Client: My target is an MPN domain-containing protein from Geodermatophilus sp. LHW52908: MMMRPRQLQLPQSVLSHVVQHAERQGAGEVVGLLGGNEEGGRLVARCAVPLTNLAKGRVFIADPYEQFVGIQRLKRRGLELVGIYHSHPGGTPILSPADRVFAMDWNCVHLVVASQEVGRRLWRTGAWLTDSGALHPISVEVMADR

My starting antibody Fv, numbered sequentially along each chain, is: VH: DVQLQESGPGLVKPSQSLSLTCSVTGYSSRSLNLLNWIRQFPGNKLEWMGYIVNYDYTEYNPSLKNRVSITRDTSKNQFFLKLNSVTAEDTARYYCTRLQDDFLYWGQGTLVTVSA VL: DIVMTQSQKFMSTSVGDRVSITCKASQNIKEFVAWYQQKPGQSPKLLIYSADERNTGVPDRFTGSGSGTDFTLTINNMKSEDLADYFCQQMKPKWQTFGAGTKLELK

Folding the sequences together gives this model.
Amino acid sequence: MMMRPRQLQLPQSVLSHVVQHAERQGAGEVVGLLGGNEEGGRLVARCAVPLTNLAKGRVFIADPYEQFVGIQRLKRRGLELVGIYHSHPGGTPILSPADRVFAMDWNCVHLVVASQEVGRRLWRTGAWLTDSGALHPISVEVMADR
Amino acid sequence: DVQLQESGPGLVKPSQSLSLTCSVTGYSSRSLNLLNWIRQFPGNKLEWMGYIVNYDYTEYNPSLKNRVSITRDTSKNQFFLKLNSVTAEDTARYYCTRLQDDFLYWGQGTLVTVSA
Amino acid sequence: DIVMTQSQKFMSTSVGDRVSITCKASQNIKEFVAWYQQKPGQSPKLLIYSADERNTGVPDRFTGSGSGTDFTLTINNMKSEDLADYFCQQMKPKWQTFGAGTKLELK
């Protein structure tokens, strides 16, 4: 039972780093980590850590050693793993059936960024939190860095 | 917290297949759950055999290609190694390792001897 | 395939010494190297990752250095509990090869 809905707070600089990562890849999906902290029942992203996607096509396989190193480095900075992100170039900001299977192993935020068409600069977001074996959509608040 | 236990036959005849199971207990679901198989020969040399991650994506040591396969059964938290066409040179202690979040876990290893 | 070469199979040392163990990669692997310690009857333990970052719980007398093709594990103020086998491993995606190992022994 969820007593309070969770929200992902996403500073514009963090979103920009995620989008830049996605744009550099073109039609391929990207994957990465969101580092940050929980504050007042909200998950606040503080940085994005790009990872190498080992897969091709419309799925993602994060490089497992880059993920290990990334999480270690977040913890050394006093940050927690608050989420993982991936992209849907030319798609929707909604988890695919395959993404849902992957996301069920998470107890953190799953952020999807999507552009309506490959090469377009307008990116939309969607986010889910896995909790007790269930996915729950959560709101994303994009905010100024200051 | 996470414990790994390798199991399987300790003795395998040449030309047969070696099959091992890695059972994971204390499992805590997190971002990425990579499982490696690594073996250690007499004389202590270590050899990475392969890994499996999400979507059943696998990577194998090229020196073992076509002989090795790694699979899993997530409902049982079990991972499997199969090595075909074994010879005495495959005699080793076989470890499973698990990279979960910021920890690398090792099993105790199980000795497999390939002998007639 | 990337070969990781540890040219020193054995090294004799004394308590209190500074010990350096080397590892060479056959290709540029940037900082993607790990170092492991293995004591008799135990599984290997991760000491260093990304060439120079210590794993949680590893004493600060263990340091890693290098990039590209040449890597070093240094033990300052050698202790008797540090007598073990030491392995390097390249961690580049799709290649996870180990060096042959270096055994530290007392003089």

How does it sit?

Consultant: All structures and binding effects here are computed, not measured. The Fv straddles the target helix running from P64 to R76. Heavy-chain L34, Y51 and V53 surround target P64, while heavy-chain L99 and light-chain Y49 meet target F68. Light-chain E53 forms salt bridges with target R73 and R76, and heavy-chain CDR-H2 reaches target I61 and F102.

Client: Light-chain Q to E at position 96: is binding up, down or flat?

Consultant: Flat, as predicted. This CDR-L3 residue still rests against target Y65 and adds a hydrogen bond to it, with no evident benefit.

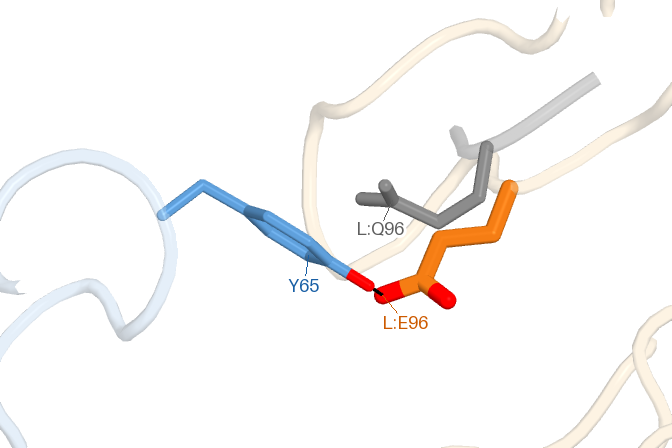
Light-chain Q to E at position 96 beside target Y65, with the old side chain gray, the new one orange and target residues blue. Throughout, dashed lines are the polar contacts of just the one model drawn; the text counts only contacts that most of the models share.

Client: Does a mutant with heavy-chain L to Q at position 34 and light-chain E to L at position 53 bind less well?

Consultant: No, just as well in the model. Heavy-chain Q34 keeps the contact with target P64. Light-chain L53 gives up the salt bridges to target R73 and R76 but lies against both, so nonpolar contact may compensate.

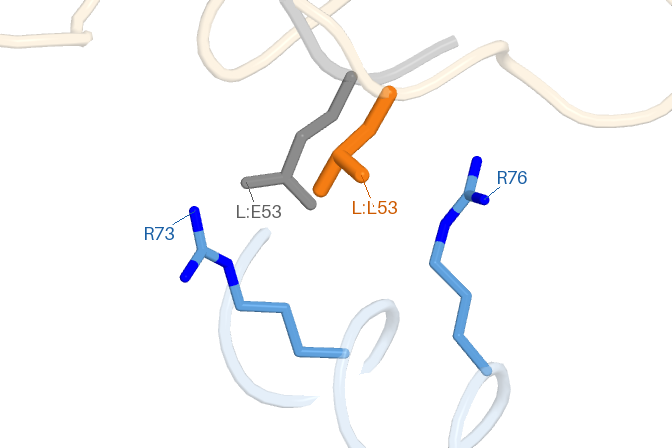
Light-chain E to L at position 53, with target R73 and R76.

Client: Does light-chain F to R at position 32 compromise binding?

Consultant: No, it is a predicted improvement. The phenylalanine in CDR-L1 has no stable contact, whereas arginine forms salt bridges with target D63 and E66 and leans on target Y65. A long, positive side chain appears to suit this acidic spot. This mutant becomes the current lead.

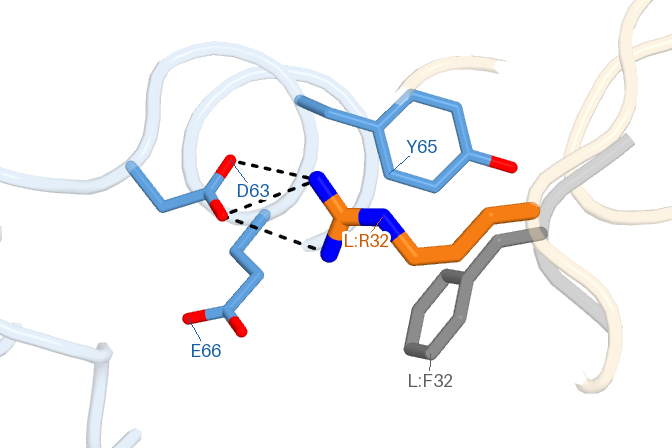
Light-chain F to R at position 32, with target D63, Y65 and E66.

Client: Heavy-chain V to W at position 53 with Y to E at position 57: good idea or bad?

Consultant: Bad idea; predicted binding drops. Both CDR-H2 positions still touch target I61, but heavy-chain Y51 loses target P64. Extra bulk or a charge may fit this nonpolar patch poorly, though neither edit can be blamed individually.

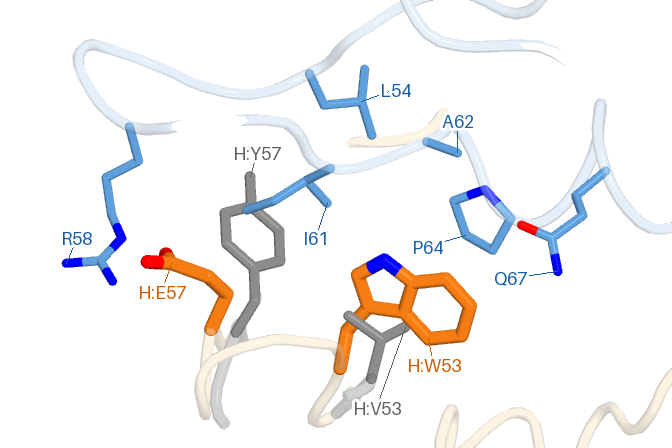
Heavy-chain V to W at position 53 and Y to E at position 57, with target L54, R58, I61, A62, P64 and Q67.

Client: Does heavy-chain D to N at position 101 reduce binding?

Consultant: No, modelled binding holds. Either residue only grazes target F68 and I71 from CDR-H3, so the charge seems to matter little.

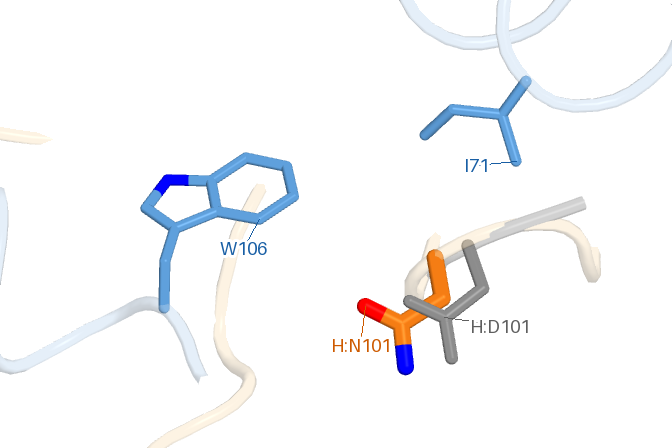
Heavy-chain D to N at position 101, with target I71 and W106.

Client: Heavy-chain S to F at position 31: up, down or flat?

Consultant: The prediction is flat. Serine in CDR-H1 touches target W106, while phenylalanine reaches target I71 and L81 instead, apparently an even trade.

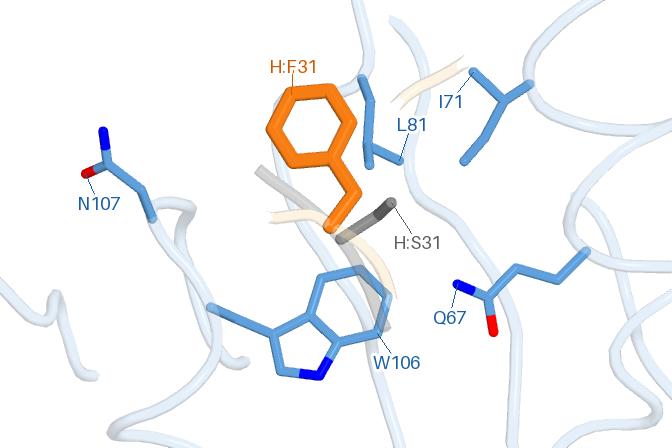
Heavy-chain S to F at position 31, with target Q67, I71, L81, W106 and N107.

Client: With heavy-chain D to V at position 102, does it bind less well than the current lead?

Consultant: No, it is expected to bind just as well. Valine keeps the contacts with target Q72 and K75 and adds target I71. The hydrogen bond to target Q72 survives because it uses the binder's backbone.

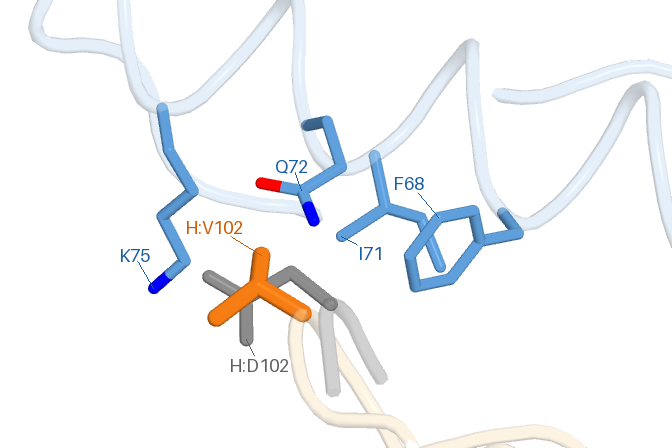
Heavy-chain D to V at position 102, with target F68, I71, Q72 and K75.

Client: Does heavy-chain Y to N at position 51 compromise binding?

Consultant: Yes, according to the prediction. The tyrosine rests on target P64, a favorable pairing of aromatic ring and proline, and the shorter asparagine finds no lasting partner. That contact also vanishes in the light-chain E96 mutant without a penalty, so the ring may additionally support its neighbors.

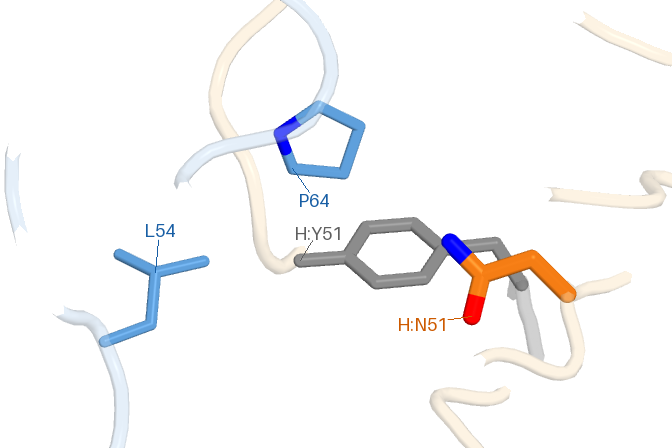
Heavy-chain Y to N at position 51, with target L54 and P64.

Client: Heavy-chain F to A at position 103 with light-chain E to L at position 53: good idea or bad?

Consultant: Good idea; predicted affinity rises. Heavy-chain position 103 only brushes target F68 either way, and light-chain L53 replaces the salt bridges with nonpolar contact to target R76. Elsewhere, heavy-chain S31 gains a hydrogen bond to target Q67 and heavy-chain L32 reaches target P64, suggesting that the interface resettles. Neither edit appears alone, so the credit stays with the pair, and both enter the current lead.

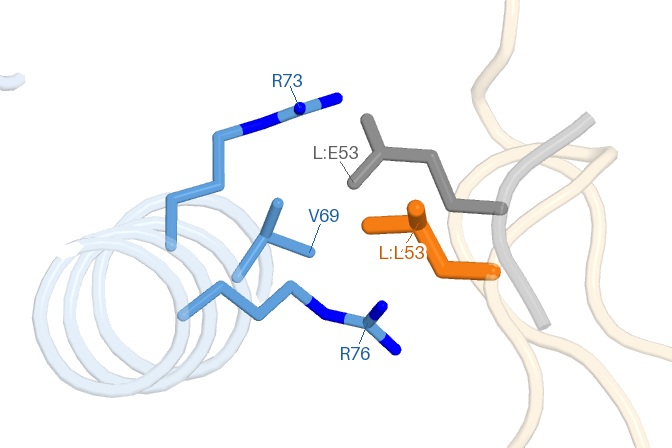
Light-chain E to L at position 53, with target V69, R73 and R76.

Client: Do heavy-chain L to Y at position 32 and Q to D at position 100 reduce binding?

Consultant: No, computed binding holds. Tyrosine keeps target P64 and Q67 and exchanges target F68 for W106, while position 100 remains at the edge of target F68. Heavy-chain S31 loses its hydrogen bonds, perhaps offset by a salt bridge between heavy-chain D102 and target K75.

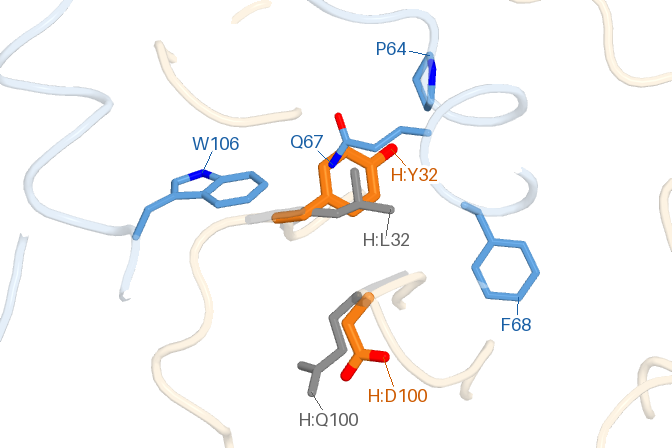
Heavy-chain L to Y at position 32 and Q to D at position 100, with target P64, Q67, F68 and W106.

Client: Heavy-chain L to K at position 32 with D to I at position 101: up, down or flat?

Consultant: Down, in the model. Lysine leaves target P64, Q67 and F68 for D105 and W106, and heavy-chain S31 again loses its hydrogen bonds. Isoleucine keeps the aspartate's contacts with target I71 and Q72 and adds target W106. Uncovering the helix is a plausible cause, but the two edits are not separated.

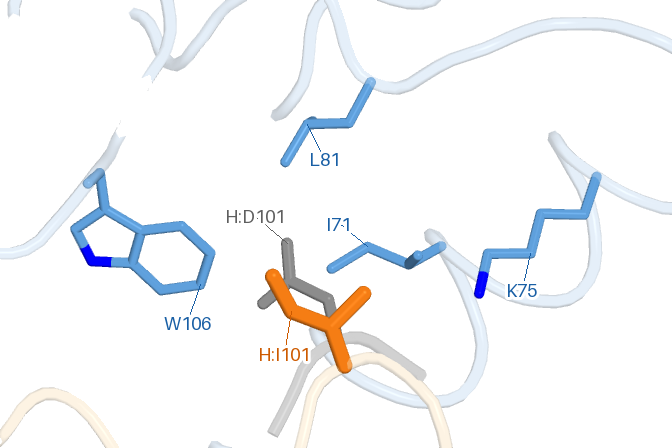
Heavy-chain D to I at position 101, with target I71, K75, L81 and W106.

Client: Does a mutant with heavy-chain R to S at position 30 and light-chain M to P at position 91 bind less well?

Consultant: No, predicted binding is about the same. Serine, like the arginine, only skims target D105 and W106, and proline preserves the methionine's nonpolar contact with target Y65.

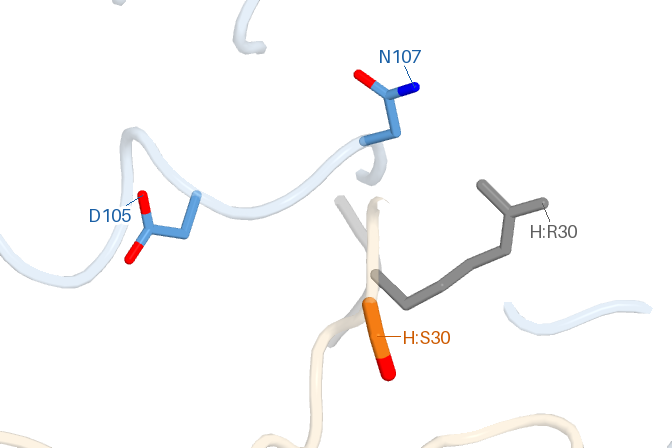
Heavy-chain R to S at position 30, with target D105 and N107.

Client: Does heavy-chain R to K at position 30 compromise binding?

Consultant: No, it is predicted to match the current lead. Where arginine has only glancing contacts, lysine forms a salt bridge with target E80 and hydrogen bonds to the backbone of target L81 and N107. The contacts do not explain why no gain follows.

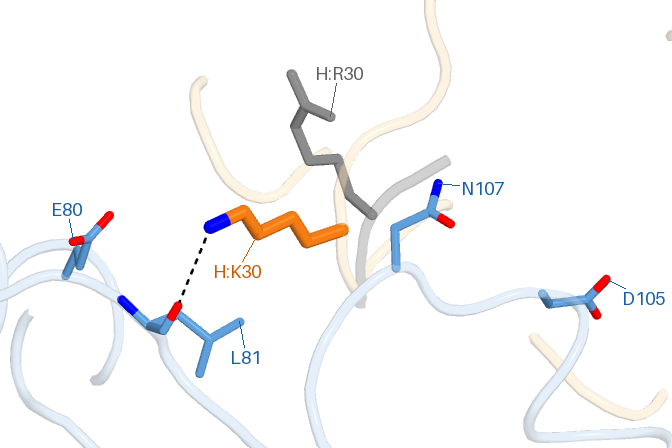
Heavy-chain R to K at position 30, with target E80, L81, D105 and N107.

Client: Heavy-chain D to S at position 56: good idea or bad?

Consultant: Good idea; affinity is expected to rise. The aspartate has no settled contact, and serine only grazes target V101 and F102. However, heavy-chain Y55 shifts from target F102 onto M104 and D105, and heavy-chain N33 gains a hydrogen bond to the backbone of target D105. Removing a negative charge may let CDR-H2 settle beside that acidic residue. This edit is kept.

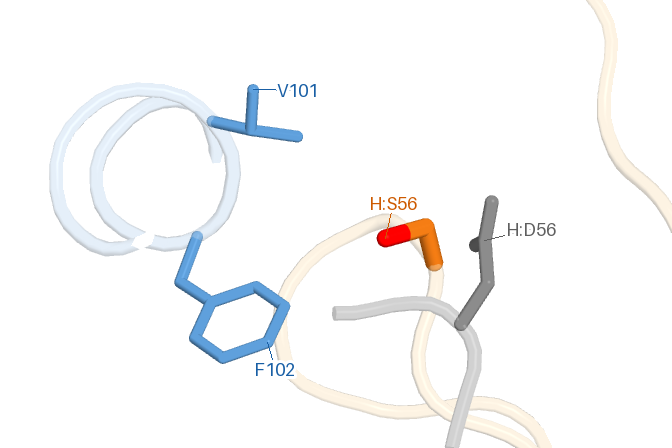
Heavy-chain D to S at position 56, with target V101 and F102.

Client: Which design is best overall?

Consultant: That last mutant, which is predicted to bind far better than the start. It carries light-chain F to R at position 32 and E to L at position 53, plus heavy-chain D to S at position 56 and F to A at position 103.

Its sequence is: VH: DVQLQESGPGLVKPSQSLSLTCSVTGYSSRSLNLLNWIRQFPGNKLEWMGYIVNYSYTEYNPSLKNRVSITRDTSKNQFFLKLNSVTAEDTARYYCTRLQDDALYWGQGTLVTVSA VL: DIVMTQSQKFMSTSVGDRVSITCKASQNIKERVAWYQQKPGQSPKLLIYSADLRNTGVPDRFTGSGSGTDFTLTINNMKSEDLADYFCQQMKPKWQTFGAGTKLELK

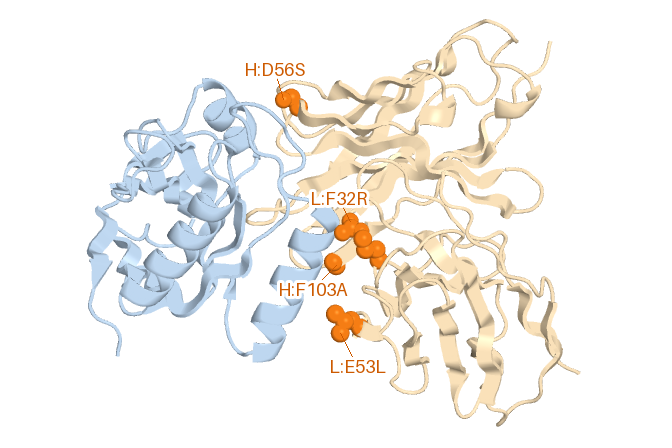
The whole final complex, with the target pale blue, the binder pale orange and side chains that differ from the start as orange spheres.

Client: So what does this target want from a binder?

Consultant: The predictions favor nonpolar and aromatic cover for the target helix: heavy-chain L32 and Y51 at target P64, with heavy-chain L99 and light-chain Y49 at target F68. They favor arginine at light-chain position 32, facing target D63 and E66, and a small, neutral residue at heavy-chain position 56. Light-chain L53 and heavy-chain A103 are favored as a pair.

Avoid shrinking heavy-chain Y51 to asparagine, and avoid the heavy-chain combinations W53 with E57 and K32 with I101, which both put a charge where an uncharged side chain covers nonpolar surface. Heavy-chain positions 30, 31 and 102 tolerate varied side chains, and an extra hydrogen bond or salt bridge does not by itself ensure a predicted gain.